# A nanobody against a Myxococcota carrier domain

The target was a carrier domain-containing protein from Myxococcota.

Target sequence: MALPTLTKESLIEQLEVHARDDLGDIDEDTELFSSGLIDSFAMVELLVFLERHTGTKLGPEDIDLDNLDTIGRILKFVDSRKRR

Starting nanobody: QVQLQESGGGLVQAGGSLRLSCTTSGFTSGDLVMSWFRQAPGEEREFVGEIIIILGSTRYADSVKGRFTISRDNAKNTFYLQMNSLKTEDTAVYYCARLSLESGGLYGLSAYDPWGQGTQVTVSS

The predicted pose of the binder on its target:
């Protein structure tokens, strides 16, 4: 897909690659950063991936838990940035 | 060009306290984590603790947990390492270091950029 749609499944795959570990059973509501489930290196990789995927720079107002702490929030955030 | 500068090191007696500061000199859009490391002579740099900037949460190495606290000055780009109940084993050069959006693709010590120049902490018995 030339402009790949980020899905729950593909995001989980990216998180597991970045974490270098199996994250177990996670869903769209599982807290990622606030629970400590992913470490600082995985957090960096995720944010770099999101900038690349959206084609936009993430600023201080974008990088917060309301946008990023769960798969569901990340997907909604990405969708709002990609607007057609 | 971002620079980090540590200060506050010195000589202190065992059981004492010391507060280190880490100040950034430039715009740090995308700064994600500020970490403290230490290195004793002949040893590798050892992780001490970190603050995850977007969370305000902190994590510590087991050897310092309960004795050291990392905090941030909300009015300045300054981070602190409060060291209490110091032991002679805490003697080392202490460094602060940053992870940012530019750290992608890297892991371990090479992921941190920049590093401060270090500040010496000496704990005498």
């Amino acid at each position: 897909m030339a402009l790949p749609t980020l899905t729950k499944e593909s995001l989980i795959e990216q998180l597991e690659v970045h974490a270098r570990d199996d994250l177990g059973d996670i869903d769209e509501d599982t807290e990622l950063f606030s629970s400590g489930l992913i470490d600082s290196f995985a957090m960096v990789e995720l944010l770099v991936f999101l900038e690349r995927h959206t084609g936009t720079k993430l600023g201080p107002e974008d990088i917060d838990l309301d946008n990023l702490d769960t798969i569901g929030r990340i997907l909604k955030f990405v969708d709002s940035r990609k607007r057609r | 060009q971002v620079q980090l500068q540590e200060s506050g090191g010195g000589l202190v007696q065992a059981g004492g306290s010391l507060r280190l500061s880490c100040t950034t000199s430039g715009f740090t859009s995308g700064d994600l984590v500020m970490s403290w490391f230490r290195q004793a002579p002949g040893e590798e740099r050892e992780f001490v603790g970190e603050i995850i900037i977007i969370l305000g949460s902190t994590r510590y190495a087991d050897s310092v947990k309960g004795r050291f606290t990392i905090s941030r000055d909300n009015a300045k780009n300054t981070f602190y390492l409060q060291m209490n109940s110091l032991k002679t084993e805490d003697t080392a050069v202490y460094y602060c270091a940053r992870l940012s959006l530019e750290s992608g693709g890297l892991y371990g010590l090479s992921a941190y950029d920049p590093w401060g120049q270090g500040t010496q902490v000496t704990v005498s018995s």

Binding was never measured; all structures and outcomes here were computed predictions.

## CDR2 and the surface around target Ile63

Step 1 made the binder swaps p.Ile54Phe and p.Ser57Val (numbered sequentially along the chain), and it scored above the starting design. Ile54 had rested against target Met43 and Ile63, whereas Phe54 lay against Pro60 and Ile63. Val57 only grazed target Phe33 and Ser34, where serine had made no lasting contact. Binder Leu55 gained target Ile63 and Asp64, and binder Arg59 gained a hydrogen bond to the target Phe33 backbone, suggesting a better-seated loop. This variant became the parent sequence, the base for further swaps.

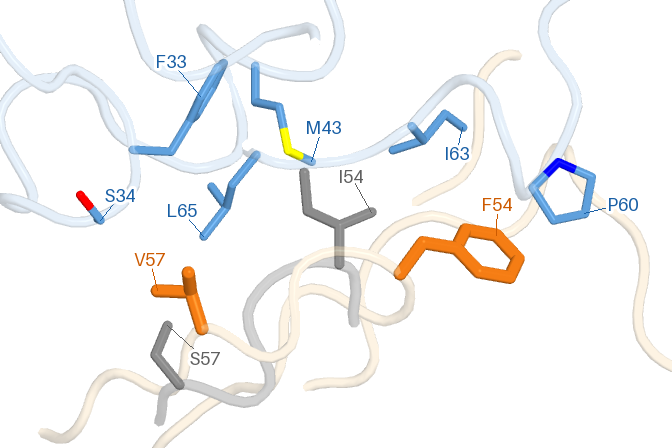
Swaps p.Ile54Phe and p.Ser57Val near target Phe33, Pro60 and Ile63, with old side chains gray, new ones orange and target residues blue. Only one of the repeated predictions is pictured each time, with dashes for its possible hydrogen bonds; the text goes by what most predictions agree on, which may be fewer bonds.

## CDR3 and the helix carrying target Phe41

In step 2, p.Leu99Thr and p.Ser103Thr had a strongly negative predicted effect. Leu99 had covered target Ser40, Phe41 and Val44, but the shorter, more polar threonine reached only Val44. Position 103 lost its faint contacts, and binder Arg59 lost its hydrogen bonds to the target backbone. Poorer coverage of the helix was a plausible cause.

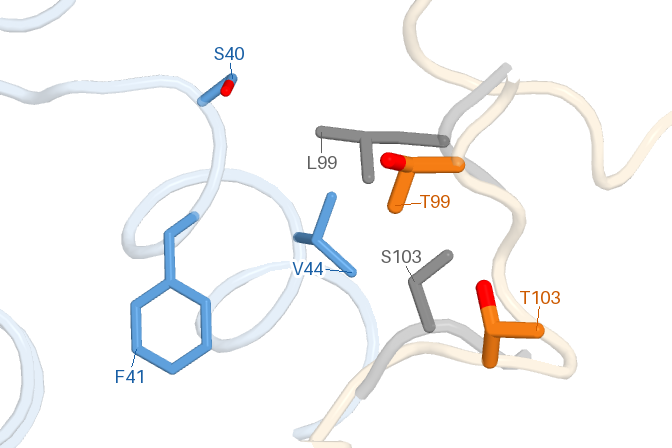
Swaps p.Leu99Thr and p.Ser103Thr with target Ser40, Phe41 and Val44.

Step 3 paired p.Ser103Thr with p.Ala111Asp and scored far below the parent sequence. No reliable binding arrangement emerged. Ala111 had sat against target Phe41, where a carboxylate would probably be costly to bury, although the threonine may also have contributed.

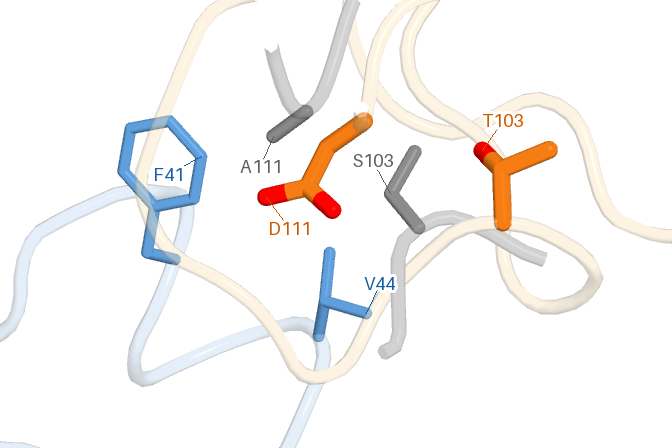
Swaps p.Ala111Asp and p.Ser103Thr with target Phe41 and Val44.

## The patches around target Phe33 and Phe41

The predicted effect of step 4, p.Leu55Ile with p.Gly105Tyr, was negative. Leu55 had spanned target Phe33, Ile63, Asp64 and Leu65, while isoleucine kept only Leu65, hinting that branching mattered as well as hydrophobicity. Tyr105 traded glycine's backbone hydrogen bond to target Glu45 for contacts with Glu45, Val48 and Arg52, including a hydrogen bond to Arg52. These additions did not rescue the pair.

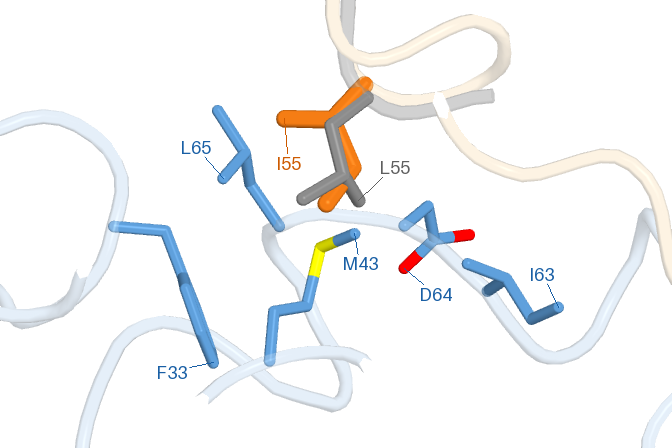
Swap p.Leu55Ile among target Phe33, Ile63, Asp64 and Leu65.

With p.Gly105Ala and p.Tyr107Asn, step 5 scored far below the parent sequence. Ala105 lacked the backbone hydrogen bond to target Glu45. Asn107 merely brushed target Arg20 and Phe41, against which the larger tyrosine had rested. Either loss could have mattered.

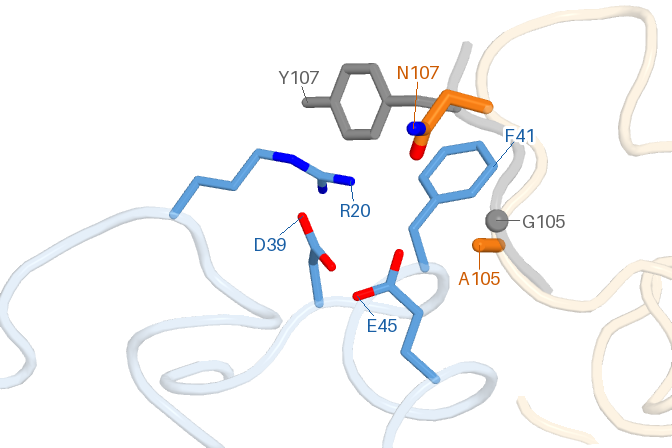
Swaps p.Tyr107Asn and p.Gly105Ala near target Arg20, Phe41 and Glu45.

Step 6 combined p.Leu55Ile and p.Leu99His, with a strongly negative predicted effect. Ile55 again reached only target Leu65, and binder Phe54 lost target Ile63. His99 kept target Phe41 and Val44 but lost Ser40. The drop exceeded that of step 4, possibly because a polar ring suited this hydrophobic site poorly.

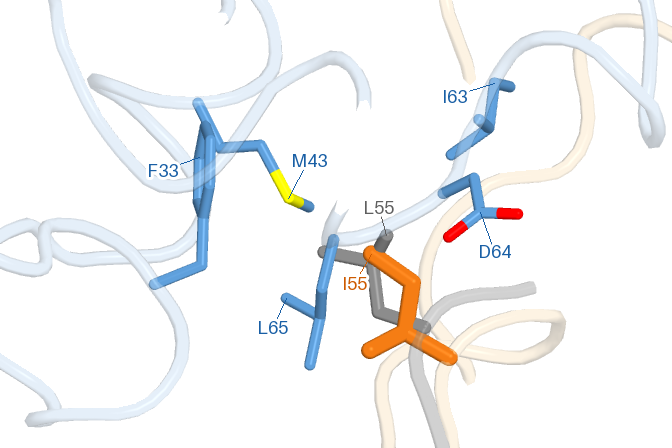
Swap p.Leu55Ile beside target Phe33, Met43, Ile63 and Leu65.

Swaps p.Phe54Leu and p.Arg59Leu put step 7 below the parent sequence. Leu54 still met target Pro60 and Ile63. Leu59, however, had no side-chain donors to replace arginine's hydrogen bonds to the backbone of target Phe33 and Ile38. That loss seemed the likelier cause, though it was not tested alone.

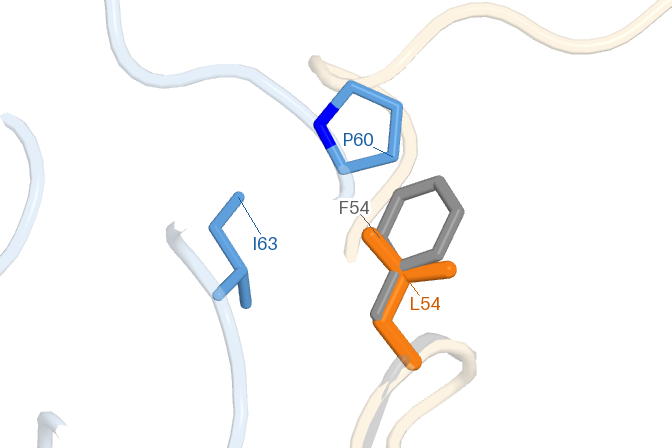
Swap p.Phe54Leu with target Pro60 and Ile63.

For step 8, p.Glu50His with p.Leu99Phe, the predicted effect was strongly negative. The binder could not be placed with confidence, so its new contacts were unknown. Glu50 had hydrogen-bonded to target Ser40, which Leu99 also touched, and two rings may have crowded that spot.

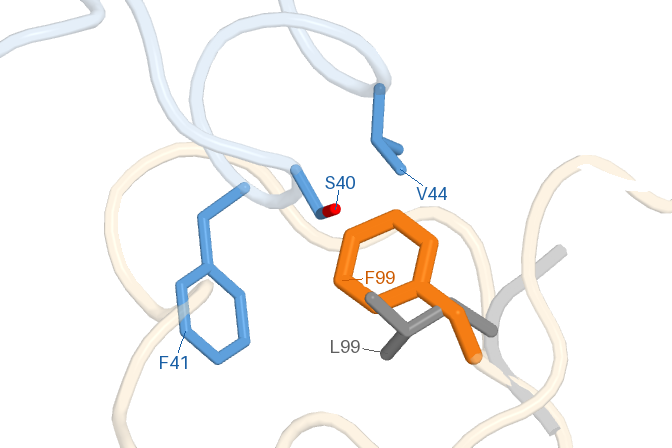
Swap p.Leu99Phe, overlaid on the parent's pose, with target Ser40, Phe41 and Val44.

Step 9 introduced p.Phe54Thr and p.Leu55Asp and scored far below the parent sequence. Again, no dependable complex was predicted. The original pair had covered target Phe33, Pro60, Ile63 and Leu65, a nonpolar surface presumably ill suited to small polar groups. Asp55 might also have been repelled by target Asp64.

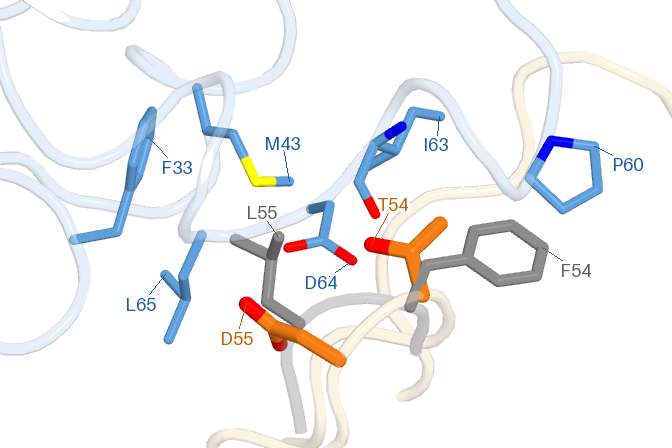
Swaps p.Leu55Asp and p.Phe54Thr, overlaid on the parent's pose, with target Phe33, Pro60, Ile63, Asp64 and Leu65.

## The rim of the interface

In step 10, the predicted effect of p.Gly104Ala and p.Tyr107Arg was positive. Ala104 settled against target Val48, which glycine had only skimmed. Arg107 kept tyrosine's contacts with target Arg20 and Phe41, adding a salt bridge to Asp39 and a hydrogen bond to the His18 backbone. Together these gains apparently outweighed the nearby positive charge of target Arg20. Both swaps entered the parent sequence.

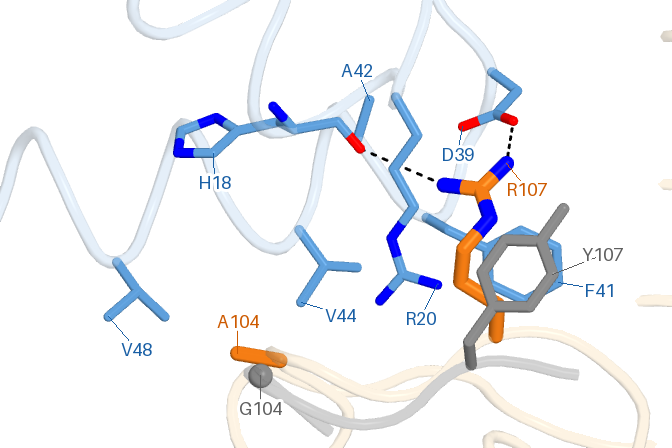
Swaps p.Tyr107Arg and p.Gly104Ala with target His18, Arg20, Asp39, Phe41 and Val48.

Step 11, carrying p.Leu55Ser and p.Ser103Tyr, scored far below the updated parent sequence. Of leucine's broad contacts, Ser55 retained only a light touch on target Leu65, and Tyr103 found no stable partner. Binder Phe54 shifted from target Pro60 toward Phe33, Met43 and Asp64, seemingly an inadequate substitute for the missing leucine.

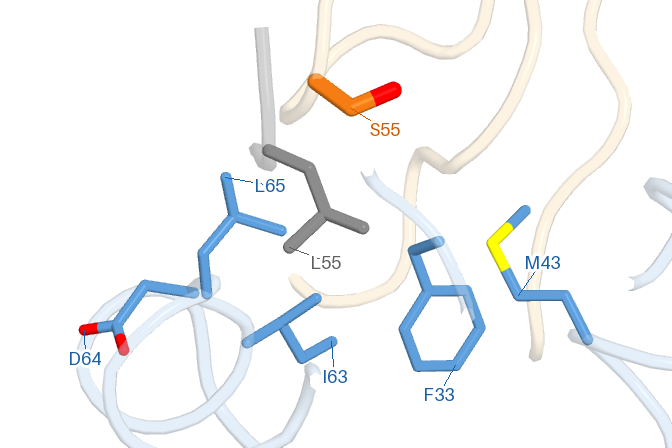
Swap p.Leu55Ser among target Phe33, Ile63, Asp64 and Leu65.

Swaps p.Gly30Asp and p.Leu101Lys came in step 12, which scored above the parent sequence. In CDR1, Asp30 formed a salt bridge with target Lys57, where glycine had lacked a partner. Lys101 preserved leucine's contact with target Val48 while adding a salt bridge to Glu51 and a hydrogen bond to the Leu58 backbone. Complementary charges probably helped, though their shares could not be separated. Both swaps were carried forward.

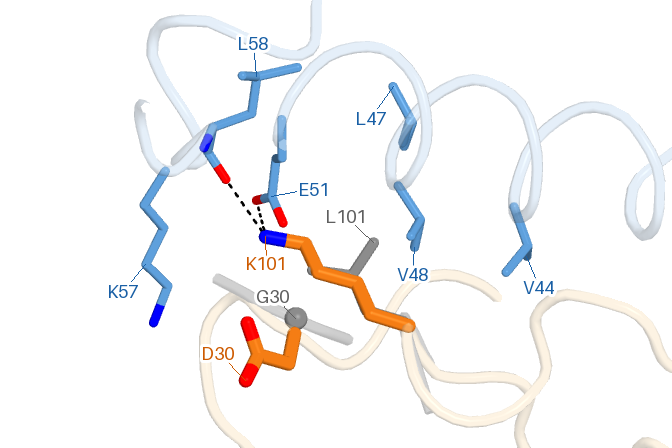
Swaps p.Leu101Lys and p.Gly30Asp with target Val48, Glu51, Lys57 and Leu58.

## The surroundings of target Asp39 and Ile63

Step 13 tried p.Leu99Phe with p.Arg107Lys, and the predicted effect was strongly negative. Phe99 touched the same target residues as leucine. Lys107 kept the hydrogen bond to the target His18 backbone but lost the Asp39 salt bridge and lay near the like charge of Arg20. Arginine's broad guanidinium group may have been better able to engage both partners.

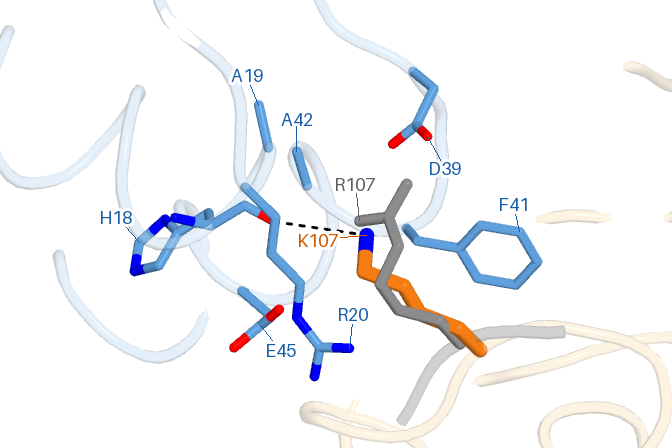
Swap p.Arg107Lys near target His18, Arg20, Asp39 and Phe41.

Together, p.Leu55Tyr and p.Leu106Ile left step 14 far below the parent sequence. Tyr55 retained leucine's partners, and position 106 still only grazed target Phe41. Binder Val33 lost target Ser40, but the contacts did not explain so large a drop.

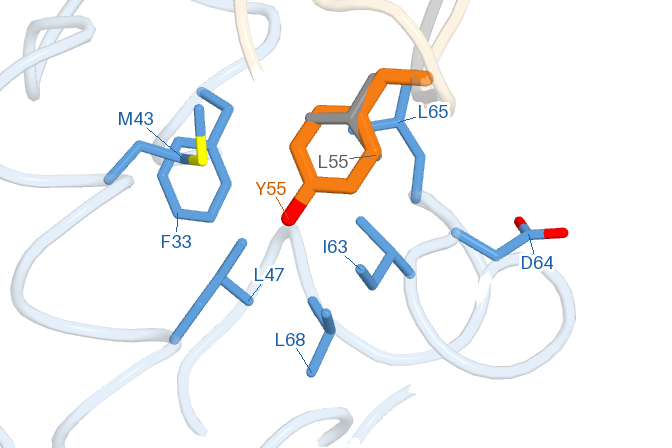
Swap p.Leu55Tyr among target Phe33, Ile63, Asp64 and Leu65.

In step 15, p.Phe54Ile and p.Ser100Arg produced a large negative predicted effect. Ile54 met target Leu58 instead of Pro60 and Ile63, while Arg100, like serine, scarcely reached target Val44. The salt bridge between binder Asp30 and target Lys57 disappeared, as did binder Leu55's contact with target Phe33, suggesting a disturbance beyond the swapped positions.

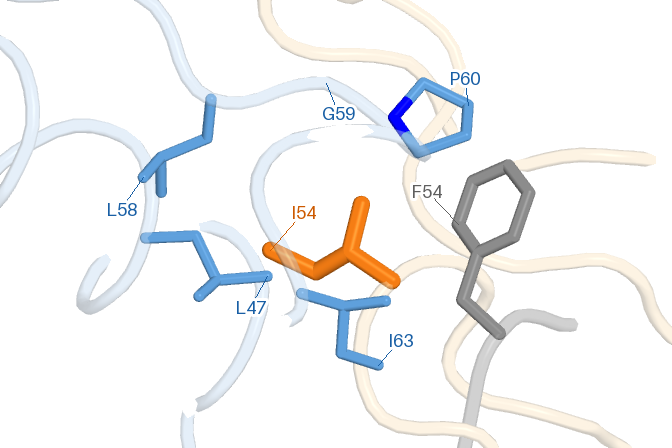
Swap p.Phe54Ile with target Leu58, Pro60 and Ile63.

Step 16 restored two starting residues through p.Val57Ser and p.Arg107Tyr, and scored far below the parent sequence. Tyr107 lay against target Arg20 and Phe41 without arginine's links to His18 and Asp39. Ser57 lost valine's slight contact with target Phe33, and binder Arg59 lost its hydrogen bond there. The missing polar interactions offered a likely explanation.

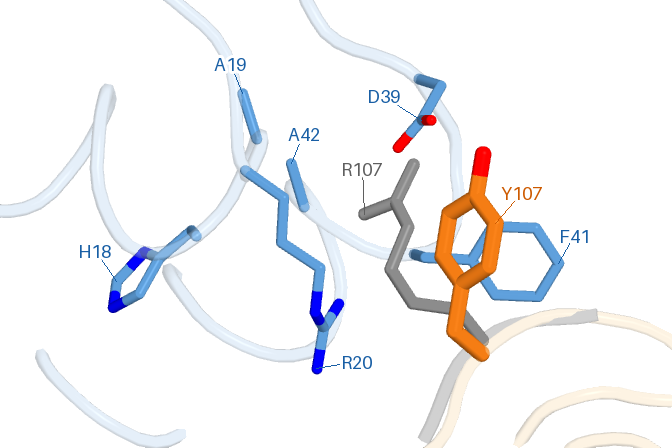
Swap p.Arg107Tyr near target His18, Arg20, Asp39 and Phe41.

## The whole interface

The best design came from step 12 and scored far above the start. It carried p.Gly30Asp, p.Ile54Phe, p.Ser57Val, p.Leu101Lys, p.Gly104Ala and p.Tyr107Arg, and its interface was predicted with confidence.

Final sequence: QVQLQESGGGLVQAGGSLRLSCTTSGFTSDDLVMSWFRQAPGEEREFVGEIIIFLGVTRYADSVKGRFTISRDNAKNTFYLQMNSLKTEDTAVYYCARLSKESAGLRGLSAYDPWGQGTQVTVSS

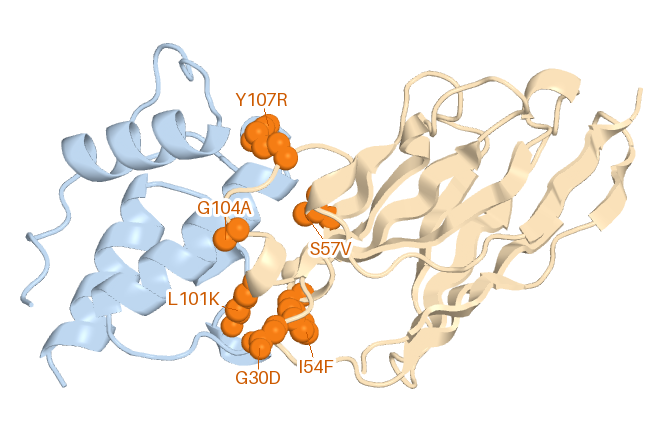
The final complex, with the target pale blue, the binder pale orange and side chains that differ from the start as orange spheres.

Because swaps came in pairs, preferences at single positions remained inferences. The predictions favored a closely fitted hydrophobic center: binder Phe54 and Leu55 over target Phe33, Pro60, Ile63 and Leu65, binder Leu99, Ala111 and Tyr112 around target Phe41, and a small Ala104 against target Val48.

Around that center, they favored hydrogen bonds from binder Glu50 to target Ser40 and from binder Arg59 to the target backbone. They also favored opposite charges, with binder Asp30, Lys101 and Arg107 facing target Lys57, Glu51 and Asp39, respectively.

They disfavored variants that put polar side chains at binder positions 54, 55, 99 or 111, or replaced Glu50, Arg59 or Gly105. Even conservative choices, such as Ile55, Phe99 and Lys107 in the binder, appeared only in designs that scored below their parent sequence.